Substitutions in a nanobody against the penicillinase repressor

The target is the penicillinase repressor from Eubacteriales.

Target sequence: MLNTRELDILNILWNSGVPMTSSDIVNAGRGLSQSTVQAVLRKLLNANLVKVSGITHSGNVLSRQYEPEASSKNIILHQFLEDYRNFSNIISKEELLTSIVKLSEDSEKRKNEIKELKKVLANLEKGE

Starting nanobody, numbered sequentially along the chain: EVQLVESGGGLVQAGGSLRLSCVASGITRPLYFMAWYRQPPGNERDWVATIPGDLTIYADSVKGRFTVSRDNAKNTLYLQMNSLEPEDTATYYCWDYYTDIWGQGTLVTVSS

Computed backbone of the complex, before any changes:
């Protein structure tokens, strides 16, 4: 599964919304070295979790620009669900859903989130 | 010391099926995070599937035709290829995320 460094780099890429060089990731990262970022990016490329989307200047050299693949979101979700599955005898789906909804402190935003979740649940019940 | 060895490639007619194997040696852990790639003759290496844990993510070109499975007791990853097309002709490689090691490849030729 993905470790903390790999998840941090994917999180940086997803939050940026624009292609990033390895130097851009280092500058946005939380103490990651250039060599660590480059080694992780190579492995994420081989796993098809990131892609090279362009080339730009980084200082005096041409550098690859990276973007996350949509598949990386699927893997992040899967890894989270595997962790939840291991504790599902302690934490019910109802407790988890309640806690997720309560992450939004704004009552208007929370009401809208509940409304959308009701739609999702209705669709899941119908697709039985 | 760690090695991945692909096998099961060969010549098959369009519409046919093949099952590829990737046997890992020197790895004592389960094969949790693997990928399949293929390299058509004279072309760049193409991604086929990524297999993190019990999830499998397929390239659009093989969805519904190819299926990955594994046998951890035998340290083997499988690629079942159905409804083969001439465009599937390639050398197929497995890759292990944790060791960053590639297999030597196995050639699949799909005749029309």

None of these binders has been made or assayed, so all structures and binding effects are predictions.

The first variant applies Thr50→Ser + Trp95→Asn to the starting nanobody, our initial reference. Thr50 in CDR2 hydrogen-bonds to the backbone of target Ala47, and Trp95 in CDR3 lies against target Asn46 and Ala47. Predicted binding is greatly reduced, and the complex cannot be modelled reliably. Both side chains shrink, which may leave this helix end poorly covered, but their effects cannot be separated.

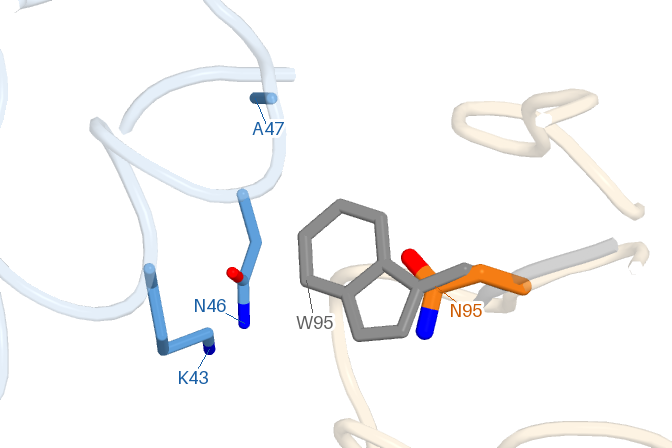
Trp95→Asn, laid onto the reference pose near target Lys43, Asn46 and Ala47, with the old side chain gray, the new one orange and target residues blue. These views use one predicted model apiece and draw its polar contacts as dashes; the discussion ignores those that don't recur across predictions.

Leu55→Lys changes a CDR2 residue that rests on target Asn74, Ile75 and His78. The result is a large predicted loss, with no dependable binding mode. A charged amine is probably costly to place on a helical surface that the leucine covers.

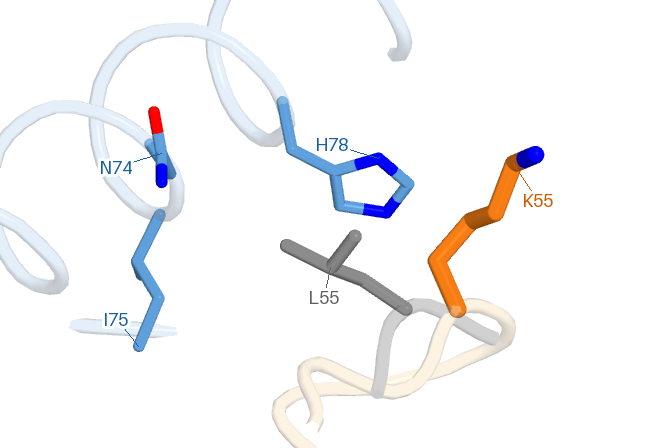
Leu55→Lys beside target Asn74, Ile75 and His78.

In Arg29→Tyr + Pro52→Ser, the CDR1 arginine has no persistent target contact, while the CDR2 proline touches target Ile75. Predicted binding is improved, and this variant becomes the reference. Tyr29 also stays off the interface, and Ser52 only grazes target Ile75 and His78. Elsewhere, binder Tyr32 gains contact with target Met1 and Glu82, while binder Tyr98 loses its hydrogen bond to the Met1 backbone. The loops may settle differently, though neither substitution can be credited alone.

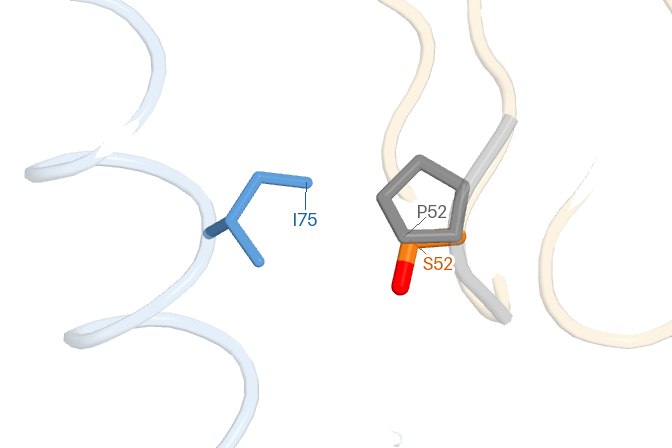
Pro52→Ser next to target Ile75.

Ser52→Pro + Asp54→Ile alters CDR2, where Ser52 skims target Ile75 and His78, and Asp54 forms a salt bridge with target Arg85 close to the like-charged Glu82. This variant ranks far worse and has no trustworthy placement. Since the starting design accommodates Pro52, suspicion falls on putting a hydrophobic residue among charges at position 54, but that change is not isolated.

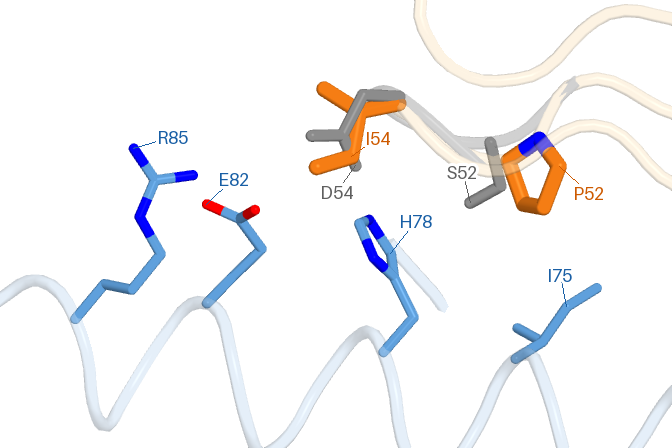
Ser52→Pro + Asp54→Ile with target Ile75, His78, Glu82 and Arg85.

Next comes Tyr32→Leu + Phe33→Tyr in CDR1. Tyr32 contacts target Met1 and Glu82, and Phe33 sits against target Leu2 and Ala47. Predicted affinity is much lower, and the modelled arrangement is uncertain. Losing the ring at position 32 could be responsible, as could bringing a hydroxyl into nonpolar surroundings at 33.

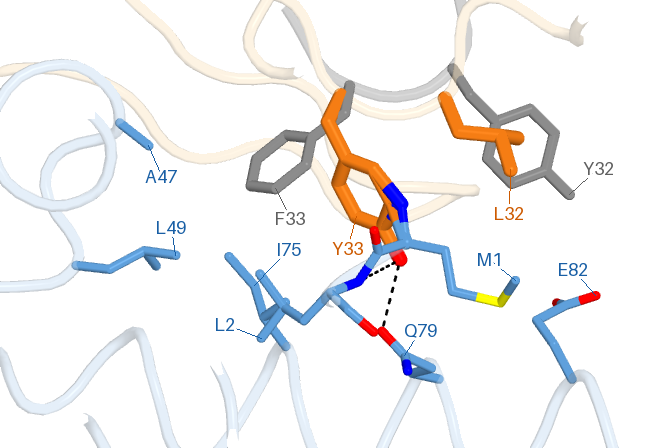
Tyr32→Leu + Phe33→Tyr among target residues including Met1, Leu2, Ala47 and Glu82.

Tyr32→Glu + Tyr98→Asp replaces the ring on target Met1 and Glu82, along with a CDR3 tyrosine that brushes target Lys43. The pair is predicted to be severely damaging. No credible complex emerges, so repulsion between binder Glu32 and target Glu82 is only one plausible contributor.

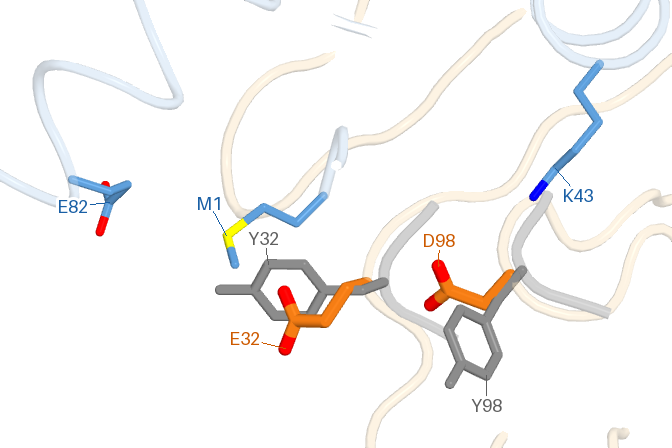
Tyr32→Glu + Tyr98→Asp with target Met1, Lys43 and Glu82.

Ile57→Gly acts on a CDR2 side chain lying against target Ser71 and Ile75. Predicted binding is sharply reduced, leaving no well-defined pose. Glycine offers no side chain for hydrophobic contact and makes the backbone more flexible, and either effect could matter.

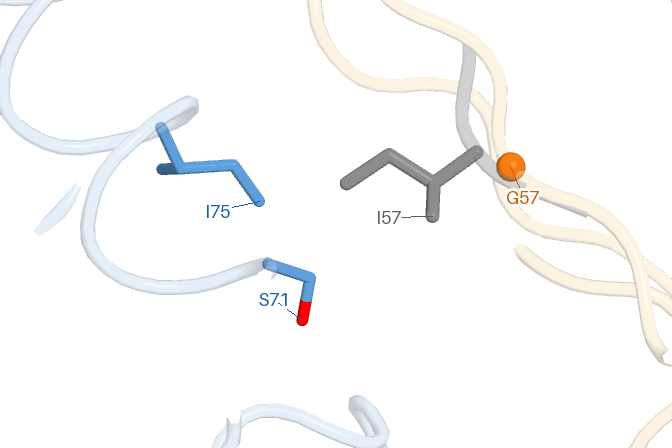
Ile57→Gly opposite target Ser71 and Ile75.

With Tyr97→Trp we return to CDR3. The tyrosine contacts target Glu6, Lys43, Leu44 and Ala47, hydrogen-bonding to Glu6 and, through its own backbone, to Lys43. Predicted affinity is higher, and Trp97 is carried into the reference. The tryptophan gives up the Glu6 hydrogen bond but keeps the other contacts and reaches target Leu2, while binder Asp100 now leans on target Lys43. The broader ring apparently covers enough extra surface to outweigh the lost bond.

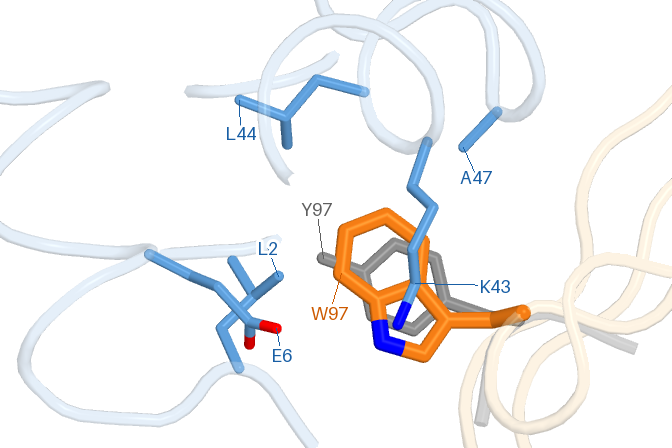
Tyr97→Trp amid target Leu2, Glu6, Lys43, Leu44 and Ala47.

Asp100→Leu exchanges that CDR3 aspartate, which both touches target Lys43 and forms a salt bridge with target Arg42. A large predicted loss follows, and the nanobody can no longer be placed with confidence. Leucine cannot pair with these basic residues, so the missing charge is the likely cause.

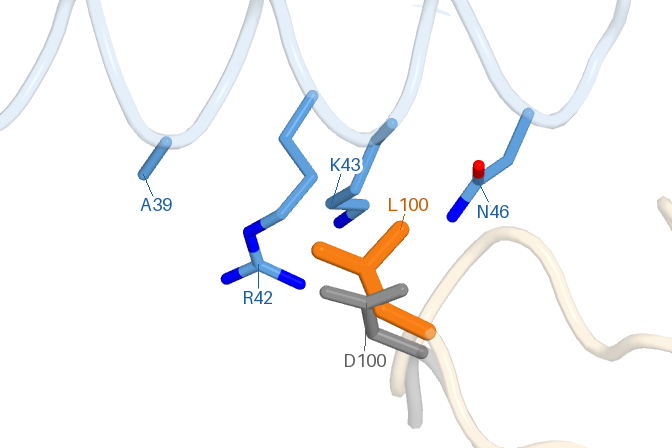
Asp100→Leu, laid onto the reference pose near target Ala39, Arg42, Lys43 and Asn46.

Trp95→Asn + Tyr98→Glu also falls in CDR3. In the current reference, Trp95 covers target Lys43, Asn46 and Ala47, and Tyr98 again hydrogen-bonds to the backbone of target Met1. The variant ranks much worse. Glu98 keeps that bond, but Asn95 makes no lasting contact. Binder Phe33 and Thr50 lose their hold on target Ala47, and binder Tyr37 loses a hydrogen bond to the backbone of target Leu45. In exchange, binder Trp47 touches target Ala47 and binder Trp97 hydrogen-bonds to target Glu6. The pattern suggests that Trp95 supports the surrounding interface, although Glu98 may share the blame.

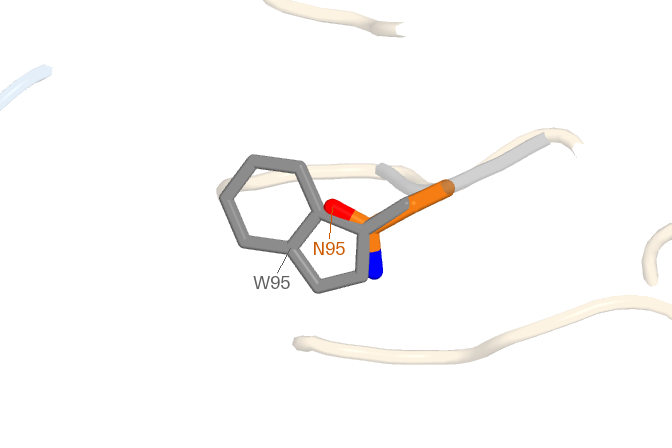
Trp95→Asn, with the reference binder laid onto the new pose and no target residue near enough to draw.

Tyr32→Phe takes the hydroxyl off the CDR1 ring, which in this reference rests on target Met1. Predicted binding is reduced. Phenylalanine still touches Met1, so the contacts do not explain the difference, though a polar role for the hydroxyl near target Glu82 is possible.

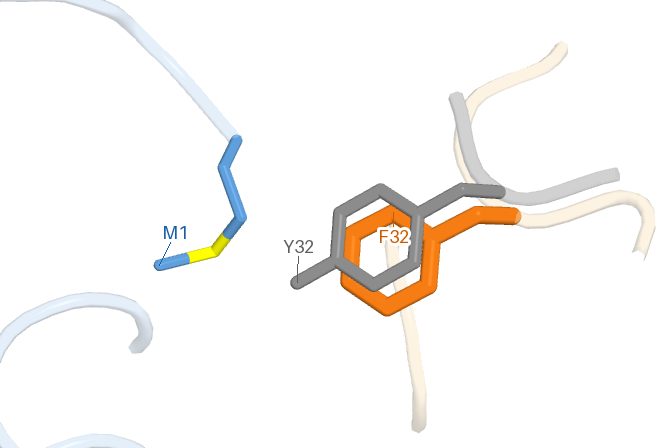
Tyr32→Phe against target Met1.

Leu55→Gln revisits the leucine on target Asn74, Ile75 and His78. Here predicted affinity is lower. Glutamine retains Asn74 and His78 but loses Ile75. Together with the lysine result, this suggests that the site prefers a nonpolar side chain and accepts a neutral amide more readily than a positive charge.

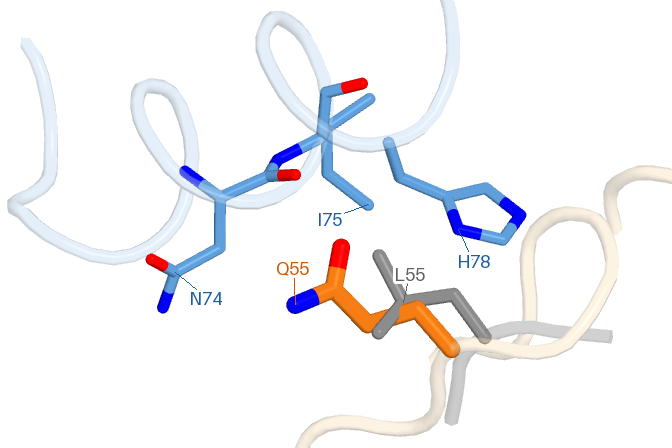
Leu55→Gln alongside target Asn74, Ile75 and His78.

Tyr32→Lys puts a flexible, basic side chain in place of the ring on target Met1. The substitution is predicted to be damaging. Lysine makes only glancing contact with target Met1 and Glu82, so any attraction to the glutamate seems insufficient to replace the tyrosine's packing.

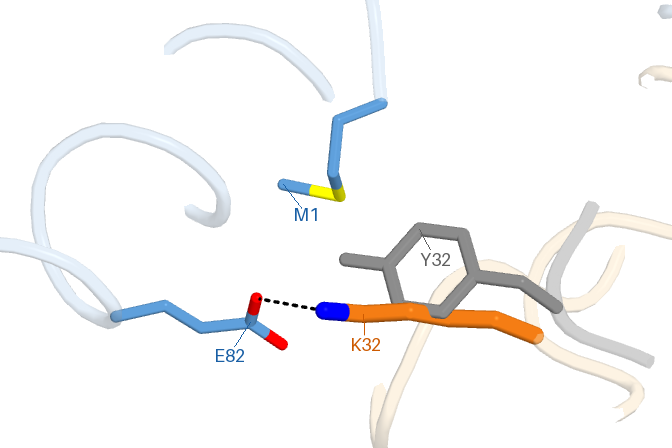
Tyr32→Lys near target Met1 and Glu82.

Trp95→Leu changes only the residue spanning target Lys43, Asn46 and Ala47. Predicted binding falls steeply, and no reliable geometry is found. Hydrophobicity alone appears inadequate here: the site probably needs the large, flat indole, which also fits both variants containing Asn95.

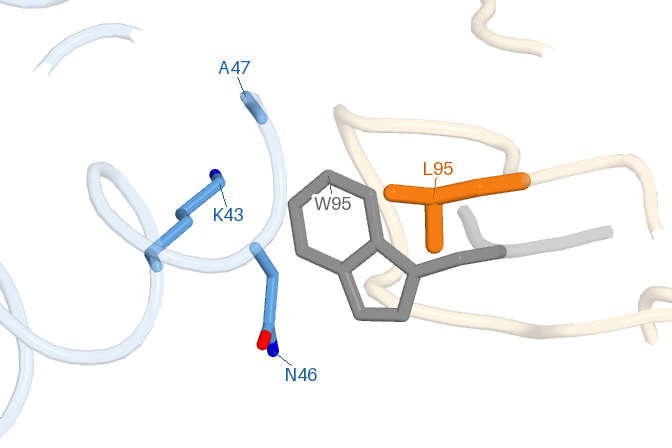
Trp95→Leu facing target Lys43, Asn46 and Ala47.

Phe33→Leu swaps the CDR1 ring on target Leu2 and Ala47 for a smaller aliphatic group. This brings a predicted gain, and the variant becomes the reference. Leu33 touches those same residues only lightly, so added contact is not the explanation. It may relieve crowding near binder Trp97, which meets the same target residues, while keeping the site nonpolar.

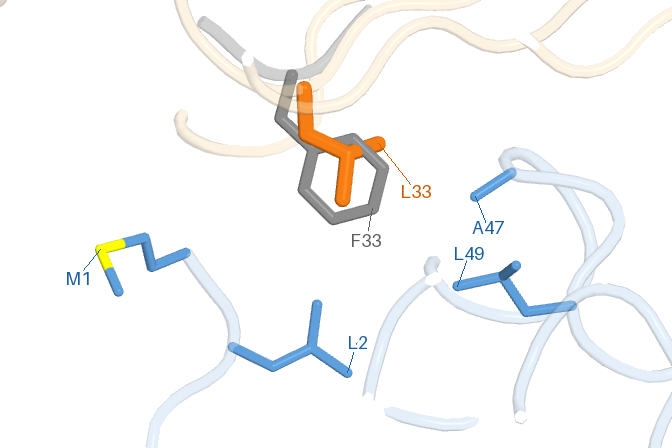
Phe33→Leu with target Met1, Leu2, Ala47 and Leu49.

Ser52→Gly removes a small CDR2 side chain at the edge of target Ile75 and His78. The variant ranks worse. Gly52 just reaches Ile75, binder Tyr32 loses the packing and hydrogen bond it now makes with target Glu82 in the reference, and binder Leu55 leaves target His78. A looser loop may be unsettling its neighbours.

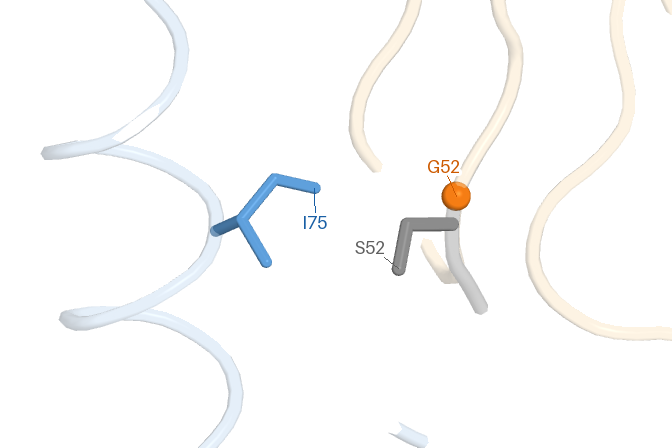
Ser52→Gly beside target Ile75.

The best design overall carries Arg29→Tyr + Phe33→Leu + Pro52→Ser + Tyr97→Trp. Its predicted binding is greatly improved over the start, and its interface is modelled with confidence.

Final sequence: EVQLVESGGGLVQAGGSLRLSCVASGITYPLYLMAWYRQPPGNERDWVATISGDLTIYADSVKGRFTVSRDNAKNTLYLQMNSLEPEDTATYYCWDWYTDIWGQGTLVTVSS

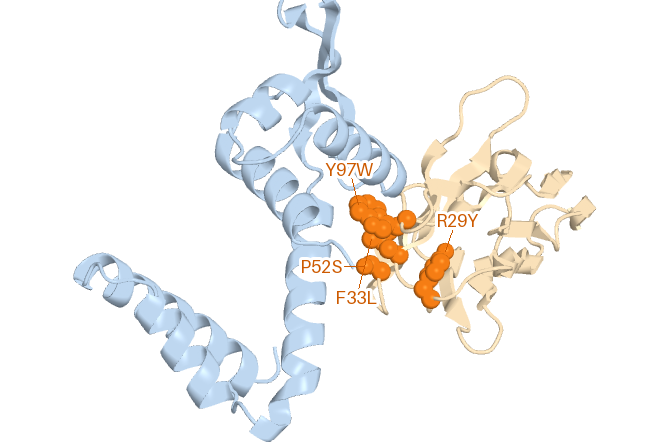
The whole final complex, with the target pale blue, the binder pale orange and the side chains that differ from the start as orange spheres.

The predictions favor a binder that grips the target helix from Arg42 to Ala47 with large aromatic side chains and a complementary charge. Binder Trp95 and Trp97 supply the rings, with Trp97 extending to target Leu2 and Glu6, and binder Asp100 pairs with target Arg42. Around them, binder Tyr37 and Thr50 hydrogen-bond to the target backbone, and framework Trp47 and Trp102 meet target Asn48 and Asn46 respectively, although none of these supporting residues is varied alone.

Along the target helix from Ser71 to Glu82, the preference is for aliphatic side chains at binder positions 55 and 57. Serine is favored over glycine at 52, and binder Asp54, which hydrogen-bonds to target His78 in the final model, seems worth retaining. In CDR1, the predictions favor tyrosine at 32, reaching target Met1 and hydrogen-bonding to target Glu82, and leucine over phenylalanine at 33. They argue against shrinking binder residues 95 or 57, making 55 polar or positively charged, replacing Tyr32, or trading the acid at 100 for a hydrophobic group.